Minibinder variants against NADH-quinone oxidoreductase subunit C

The target was NADH-quinone oxidoreductase subunit C from the TACK group.

Target sequence: MKEEEVVSKLKETFGDKVSEFKIAPRRVYFYTPPEHYREVVRFLVEKLGFVHIQTITSTDLGKEIEIMPHLGRGLTVSIRTRIAKDKPAVDSIVDIIPGASFHEREVHDMLGVEFKGNPNLNRILLPEDWPKGVYPLRREAQPTPPKSIRGDGDEC

Starting binder sequence: GRRRYRIDIEIREYEFPGKRYLLIITDVYDEDGNELSREYELYYYDYDDGEFKLVNYLYSELEQ

Folding the sequences together gives this model.
């Protein structure tokens, strides 16, 4: 299946619920709202055969967190969705693609996203004594650079 | 070596009461800017030994 065919099938099925298409060699990127995220992933897996999950990437955009699973079938389809950072939740896809479990746990650790319906969101990277509510990839958690490289006279 | 990809390394340091952590994030991109992989290395500072020690590691790879 070619990139343009994937785009055509998504548009035919979901209409204006899918947007922001970008095509590159062996890559298709697009956006769907979080309320349609799980249904769109199900379509790609069950109807178009994108059964391999490569990873789920995520980004703190300031007021929103973007989540992007990457699904493979000879080409990669990347589904962007954006959720409010003050209540970051989206439906889990682990029942559709069991291999998503570790990736959802990673995003939960690093950005504090809740995946509704994932039975196991235990920490995968952060140790047990890491402070609750501190998510290392959020913008507000970003530390200051070390001063010693600049010779600022840190005499403390 | 030949440049076929770009490697970005970000180092983040976290300090909590009595604890220090170092997070190293390594991203690899192809020459078109598509992400190929992401690696996390988390270290804690061992005050008895005076050095950072690896706590955990996570690696994600996208298709070629």
């Amino acid at each position: 299946m070619k990139e343009e065919e994937v785009v055509s099938k998504l548009k035919e099925t979901f209409g204006d619920k899918v947007s922001e298409f970008k095509i590159a060699p062996r890559r298709v990127y697009f956006y769907t709202p979080p309320e349609h995220y799980r249904e769109v992933v199900r379509f790609l897996v069950e109807k178009l055969g994108f059964v391999h999950i490569q990873t789920i990437t995520s980004t703190d955009l300031g007021k929103e967190i973007e989540i992007m699973p990457h699904l493979g079938r000879g080409l990669t389809v990347s589904i962007r969705t954006r959720i409010a950072k003050d209540k970051p939740a989206v439906d889990s896809i682990v029942d559709i693609i069991p291999g998503a479990s570790f990736h959802e746990r990673e995003v939960h650790d690093m950005l504090g996203v809740e995946f509704k319906g994932n039975p196991n969101l235990n920490r995968i990277l952060l140790p047990e004594d890491w402070p609750k509510g501190v998510y290392p990839l959020r913008r507000e958690a970003q530390p200051t650079p070390p001063k010693s490289i600049r010779g600022d006279g840190d005499e403390c | 070596g030949r440049r076929r990809y770009r490697i970005d390394i970000e180092i983040r340091e976290y300090e909590f009461p009595g604890k220090r952590y170092l997070l190293i994030i390594t991203d690899v991109y192809d020459e078109d800017g598509n992400e190929l992989s992401r690696e996390y290395e988390l270290y804690y500072y061992d005050y008895d030994d005076g050095e950072f020690k690896l706590v955990n590691y996570l690696y994600s790879e996208l298709e070629q």

All structures and binding outcomes here were computed, and none was checked by experiment.

Variant 1 made the edits E13D and L42F in the starting design, the first baseline. Binder E13, on strand 1, grazed target P143, and L42, on strand 3, rested against target L126 and P127. Predicted affinity was essentially unchanged, and neither edit was kept. D13 grazed the same proline, while F42 kept the leucine's partners and added target M110, L125 and W130. Binder N56 and L58 lost their contacts with target I124, which may have offset the ring's wider reach.

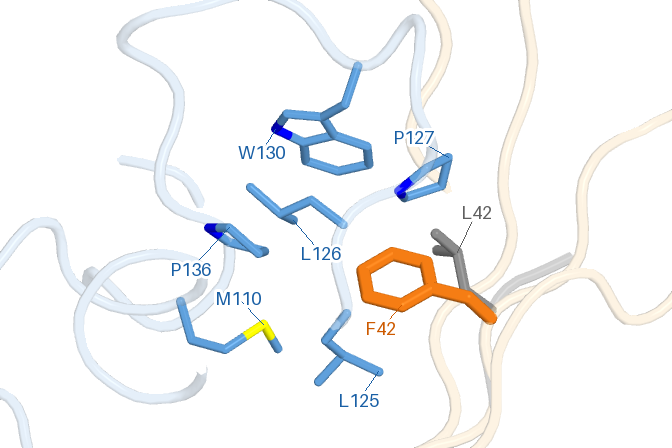
Binder edit L42F, with the old side chain in gray, the new one in orange, and target M110, L125, L126, P127, W130 and P136 in blue. Here and below, any dashes link polar atoms that lie close in one sampled model; the text goes by what most predictions agree on, which may be fewer bonds.

Variant 2 carried N56I on strand 4, where the asparagine hydrogen-bonded to the backbone of target I124 and L125. Predicted binding was weaker than the baseline's. I56 lay against target L125 and L126 but could not make those bonds, and binder Y40 lost its hydrogen bond to target E106. Covering backbone polar groups without offering them a partner was the likely cost, despite new contacts between the binder's N-terminus and the target's tail.

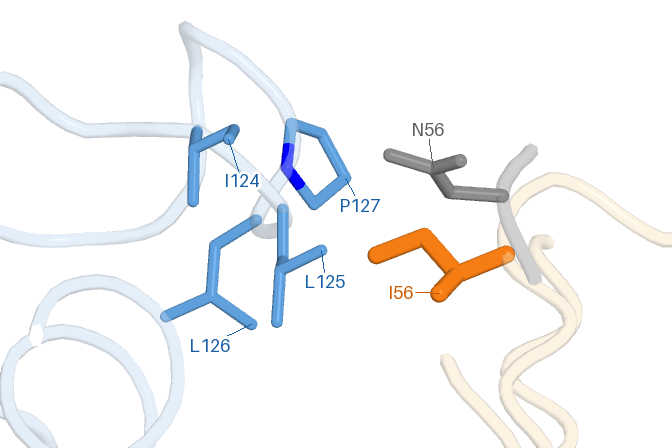
Binder edit N56I beside target I124, L125, L126 and P127.

Variant 3 combined D27R on strand 2 with Y44R on strand 3. Neither original residue had a steady contact with the target. Computed binding went up, and this variant became the baseline. R44 formed a salt bridge with target D129, whereas R27 only brushed target L137. Elsewhere, binder R38 gained a hydrogen bond to target T55 and a salt bridge with target E106. Better pairing with the target's acidic residues was a plausible reason, though the two edits were never separated.

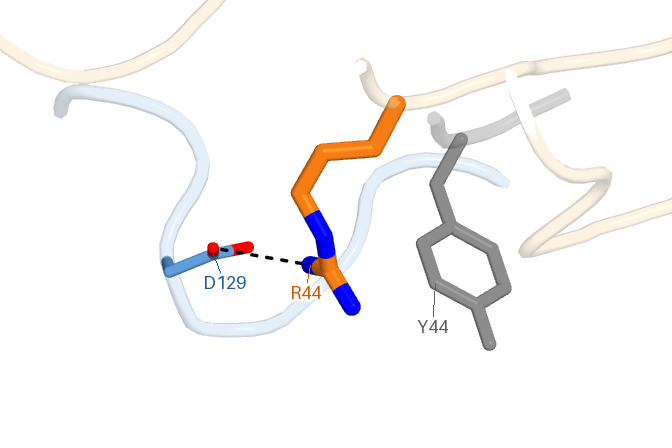
Binder edit Y44R with target D129.

Variant 4 introduced E15R at a strand 1 position with no lasting target contact. Predicted affinity stayed about level, and the baseline was retained. The arginine found no steady partner either, which probably explains why reversing the charge mattered so little.

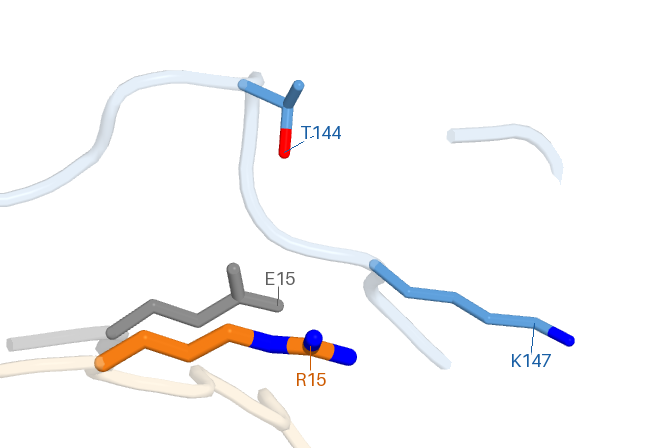
Binder edit E15R, shown with target T144 and K147.

Variant 5 paired R12K with Y14A on strand 1. Both old side chains hydrogen-bonded to the backbone of target P136. R12 also lay against target L137, and the Y14 ring sat among target W130, P136 and A141. Predicted affinity decreased sharply. The binder took a different pose, with K12 skimming target L125 and P127 and A14 touching target L125. Losing the ring and the arginine's head group together probably removed an anchor that set the binder's position.

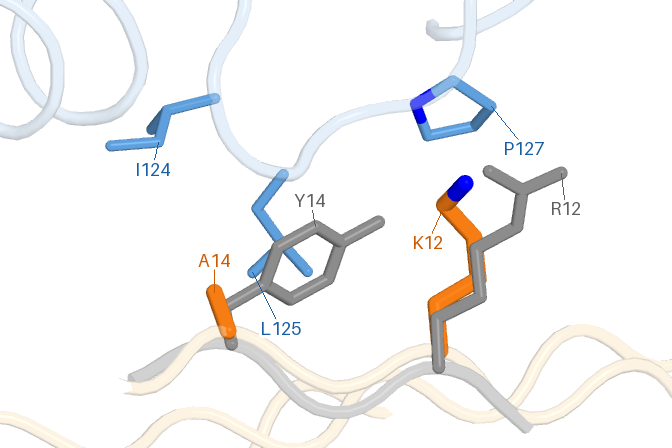
Binder edits R12K and Y14A near target I124, L125 and P127, with the old binder laid onto the new pose.

Variant 6 contained K19R on strand 2 and V55I on strand 4. K19 leaned on target D129, and V55 had no regular partner. Computed binding hardly moved, so the edits were not carried forward. R19 hydrogen-bonded to the backbone of target D129, I55 reached target P127, and binder E63 gained a hydrogen bond to target H52. The contacts did not explain why these additions brought no benefit.

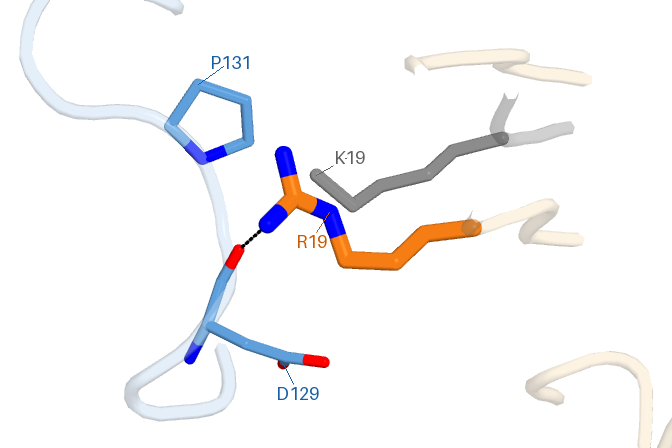
Binder edit K19R with target D129 and P131.

Variant 7 made the edits L42Y and Q64H. In the baseline, L42 sat against target P127, and the C-terminal Q64 lightly touched target Q54. The pair was predicted to destabilize the complex severely. Y42 contacted target L126, P127 and W130, while H64 had no steady partner. Phenylalanine had been tolerated at position 42 in the earlier baseline, so the tyrosine's hydroxyl may have been poorly suited to this nonpolar patch. A contribution from Q64H could not be excluded.

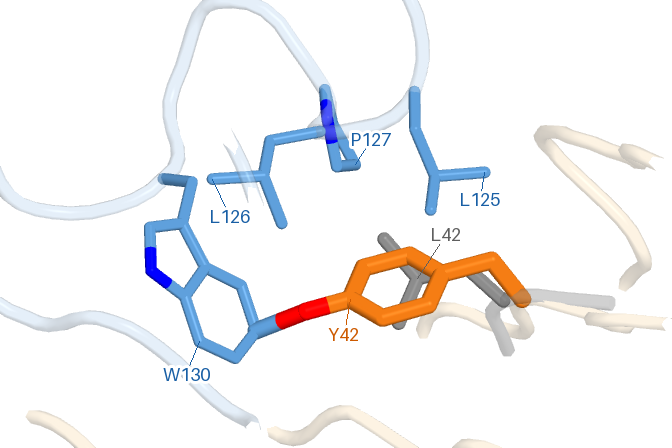
Binder edit L42Y among target L125, L126, P127 and W130.

Variant 8 brought together Y14F and S60M. Y14 lay among target W130, P136 and A141 and hydrogen-bonded to the P136 backbone, while S60, on strand 4, touched target F102. Predicted affinity increased, and both edits entered the baseline. F14 gave up the hydrogen bond but kept the ring contacts and added target Q142. M60 spanned F102 and E106 on a target helix. The hydroxyl at position 14 thus appeared dispensable, and methionine probably covered the helix better than serine, but either edit could have supplied the gain.

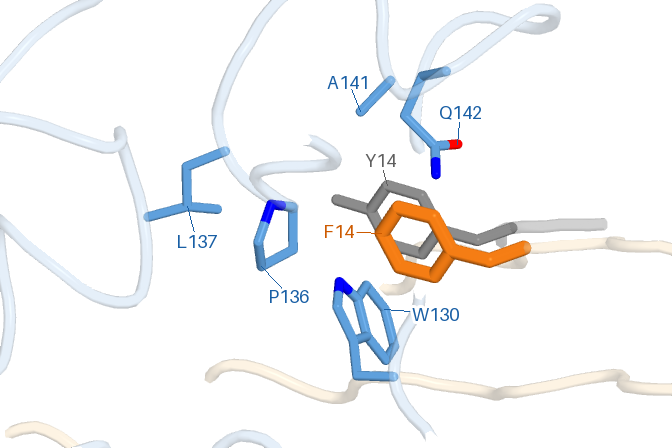
Binder edit Y14F with target W130, P136, L137, A141 and Q142.

Variant 9 carried I9W and Y40L. On strand 1, I9 made a backbone hydrogen bond with target I149. On strand 3, Y40 hydrogen-bonded to target E106 and pressed against it and target M110 and L125. Computed binding went down. W9 kept the backbone bond and added side-chain contact with I149, while L40 held on to M110 and L125 but lost E106. That loss may have outweighed new contacts along the target's tail, although the tryptophan could also have carried a cost.

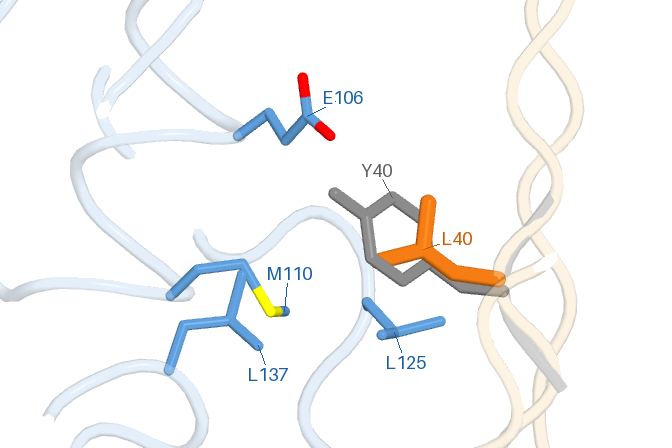
Binder edit Y40L facing target E106, M110, L125 and L137.

Variant 10 had the single edit R38E on strand 3. The arginine hydrogen-bonded to target T55 and formed a salt bridge with target E106. The edit was predicted to destabilize the complex. E38 made neither interaction and placed a negative charge close to E106, so an attraction had most likely become a repulsion.

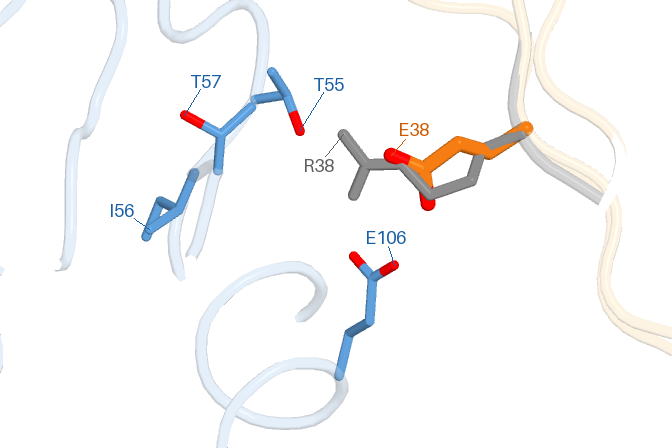
Binder edit R38E with target T55, I56, T57 and E106.

Variant 11 combined N34E, in a loop, with Y57L on strand 4. N34 hydrogen-bonded to target R27, and Y57 made only glancing contact with target L125. Predicted binding was comparable to that of the baseline, which stayed in place. E34 formed a salt bridge with target R27, and L57 remained as peripheral as the tyrosine. Trading one polar link for another may have gained little, and binder R12 and E13 also lost contacts with target P146 and Q142, respectively.

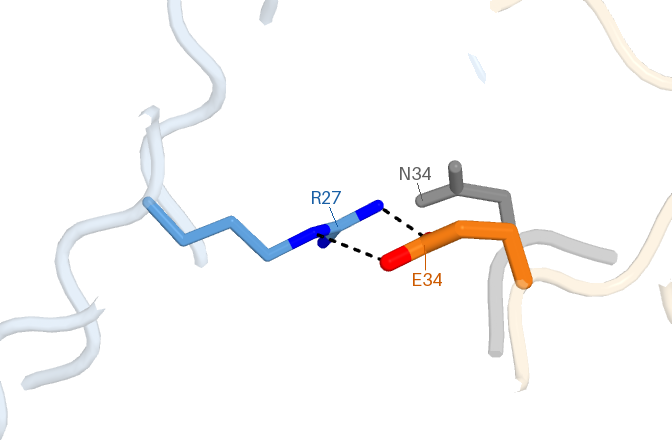
Binder edit N34E beside target R27.

Variant 12 introduced R38N and Q64Y. R38 linked target T55 and E106, while Q64 brushed target H52 and Q54. Predicted affinity decreased. N38 still hydrogen-bonded to E106, but the salt bridge and the bond to T55 were gone, and Y64 merely skimmed H52. Taken with R38E, this suggested that position 38 benefited from a long, positively charged side chain, though the terminal edit was not tested alone.

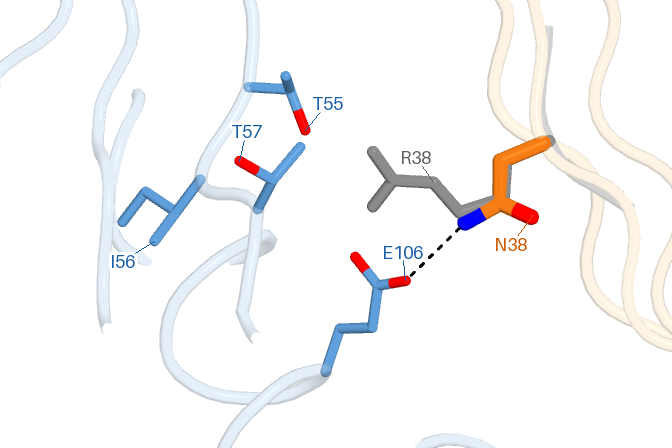
Binder edit R38N near target T55, I56, T57 and E106.

Variant 13 paired I25V on strand 2 with L42P. I25 just reached target L137, and L42 rested on target P127. Computed binding went down steeply. V25 kept its marginal contact, and P42 only grazed target L125 and P127. The pose shifted, and binder R38 lost its hydrogen bond to target T55. Proline lacks a backbone amide hydrogen and fits poorly within a sheet, so distortion of strand 3 seemed a likelier cause than the conservative edit at position 25.

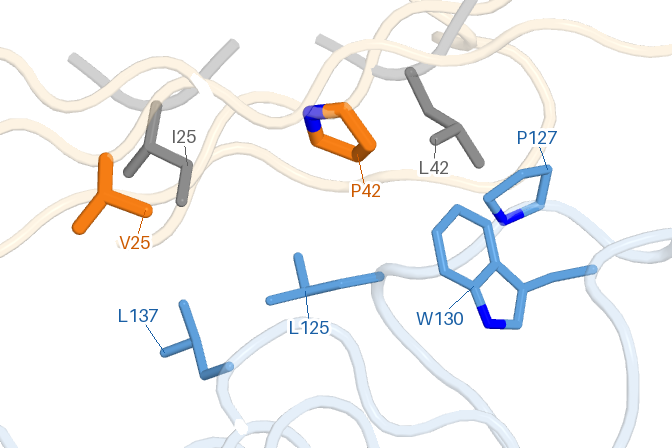
Binder edits L42P and I25V with target L125, P127, W130 and L137.

Variant 14 made the edits G1Q and D8R. The N-terminal G1 had no steady target contact, and D8, on strand 1, lay against target R150. There was no appreciable change in predicted affinity, and neither edit was kept. Neither new side chain engaged the target consistently, suggesting that the side-chain contact at position 8 contributed little.

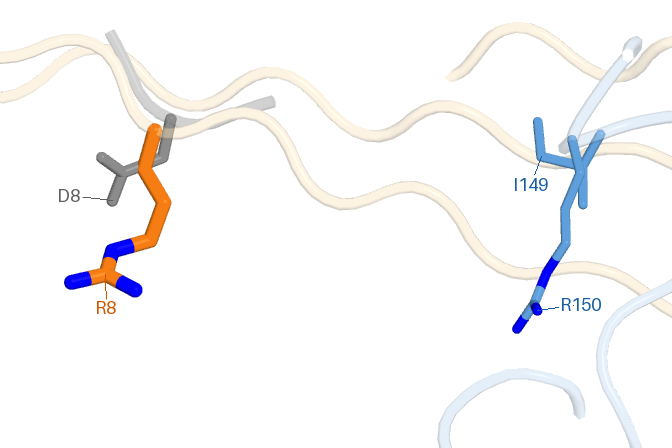
Binder edit D8R alongside target I149 and R150.

Variant 15 contained Y40I and Y57L. Y40 hydrogen-bonded to target E106 and covered target M110 and L125, while Y57 sat at the fringe of L125. Binding was predicted to be weaker. I40 touched the same residues as the tyrosine but offered no hydrogen bond, and L57 stayed at the fringe. Since Y57L had been tolerated alongside N34E, losing the ring and hydroxyl at position 40 was the more probable cause.

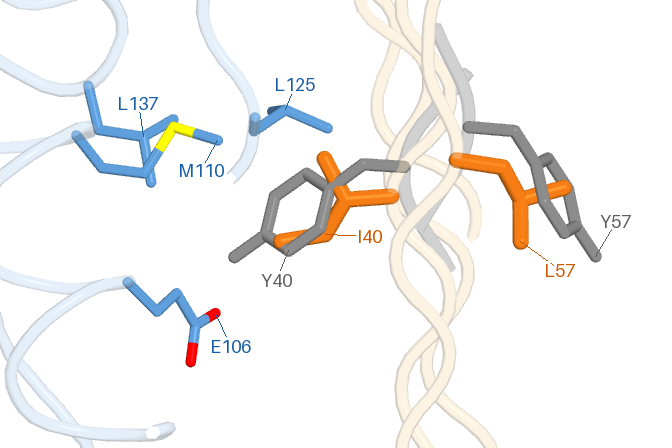
Binder edits Y40I and Y57L with target E106, M110, L125 and L137.

Variant 16 carried Y40K and Q64L, replacing the tyrosine that bridged target E106, M110 and L125 and the glutamine that brushed target H52 and Q54. Predicted affinity decreased. L64 remained marginal, and K40 formed a salt bridge with E106 while still touching M110 and L125. However, binder R38 and M60 no longer lay closely against E106. A flexible, charged chain apparently could not stand in for tyrosine, perhaps because it competed with its neighbors for the same glutamate.

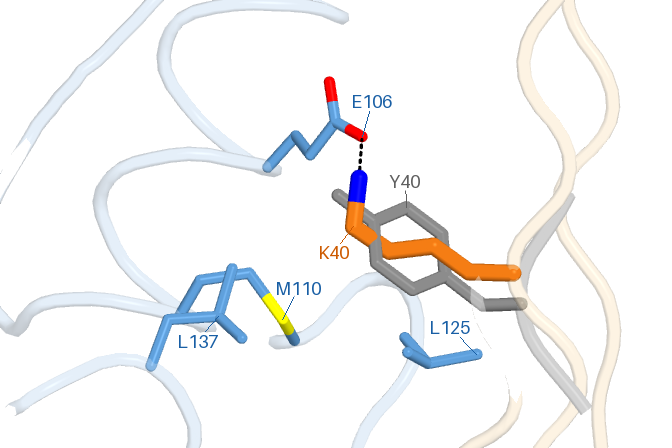
Binder edit Y40K among target E106, M110, L125 and L137.

Variant 17 combined E13S with L42Q. E13 hydrogen-bonded through its backbone to target Q142, and L42 contacted target P127. Predicted binding was far weaker. Both new residues preserved those contacts, but binder F14, N56 and L58 lost their packing against target Q142, L125 and I124, respectively. The contacts alone did not account for so large a drop. As with L42Y, a polar group in a nonpolar patch was a reasonable suspect.

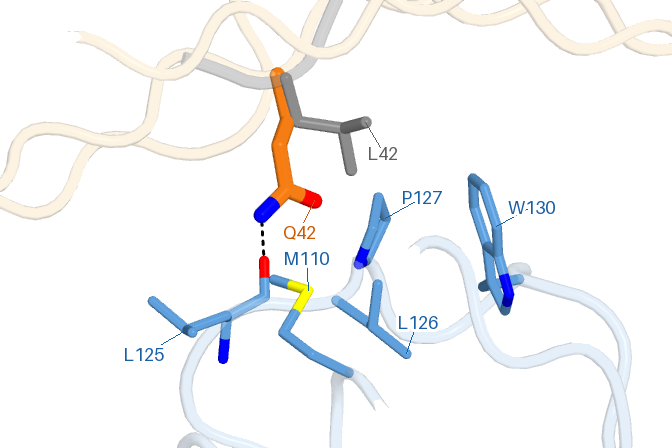
Binder edit L42Q with target M110, L125, L126, P127 and W130.

Variant 18 had the single edit L62F on strand 4, where the leucine rested against target T55. The edit was predicted to stabilize the complex and was carried forward. F62 kept T55 and also reached target Q54 and H103, so the broader ring probably filled more of the space between the target's strand and helix. Elsewhere, binder D32 gained a salt bridge with target R26.

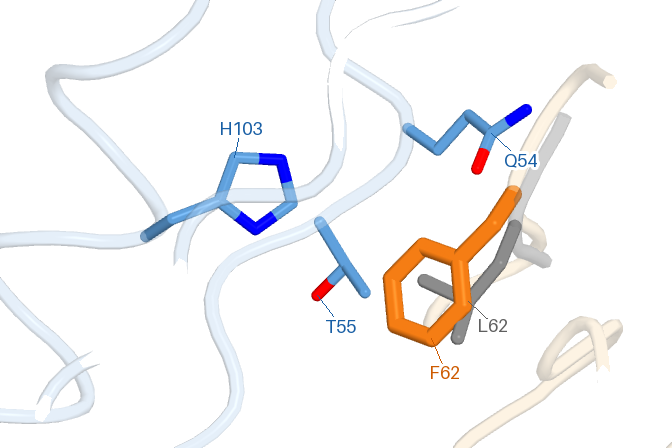
Binder edit L62F with target Q54, T55 and H103.

Variant 18 was the best design overall. It carried Y14F, D27R, Y44R, S60M and L62F, and its predicted binding was far stronger than that of the starting design.

Final binder sequence: GRRRYRIDIEIREFEFPGKRYLLIITRVYDEDGNELSREYELYRYDYDDGEFKLVNYLYMEFEQ

In its confidently modelled interface, strand 1 ran along the target's C-terminal strand, with binder R3, Y5, I7, I9 and I11 making backbone hydrogen bonds to target E155, G153, G151, I149 and K147, respectively. Side chains from the binder's sheet covered the target's loop residues from I124 to L137 and the helix bearing E106.

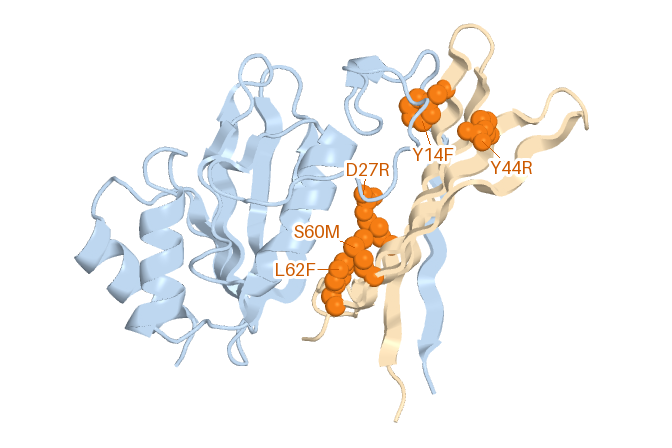
The whole final complex, with the target in pale blue, the binder in pale orange, and side chains that differ from the start as orange spheres.

For this target, the predictions favored an aromatic ring at binder position 14 against target W130 and P136, with R12 beside it, and a nonpolar leucine or phenylalanine at position 42 against target P127. Around target E106 they favored arginine at binder position 38 and tyrosine at 40, which supplied both a hydrogen bond and nonpolar contact. Asparagine at binder position 56 suited the backbone of target L125, and phenylalanine at 62 suited target Q54, T55 and H103. Binder R44, facing target D129, and M60, against target F102, were favored only as members of paired edits.

The predictions disfavored polar side chains or proline at binder position 42, trimming positions 12 and 14 together, an acidic or short neutral residue at 38, aliphatic residues or lysine at 40, and isoleucine at 56, although much of this evidence also came from paired edits. Charge reversals at binder positions 8 and 15 made little difference, and extra contacts alone did not ensure stronger predicted binding.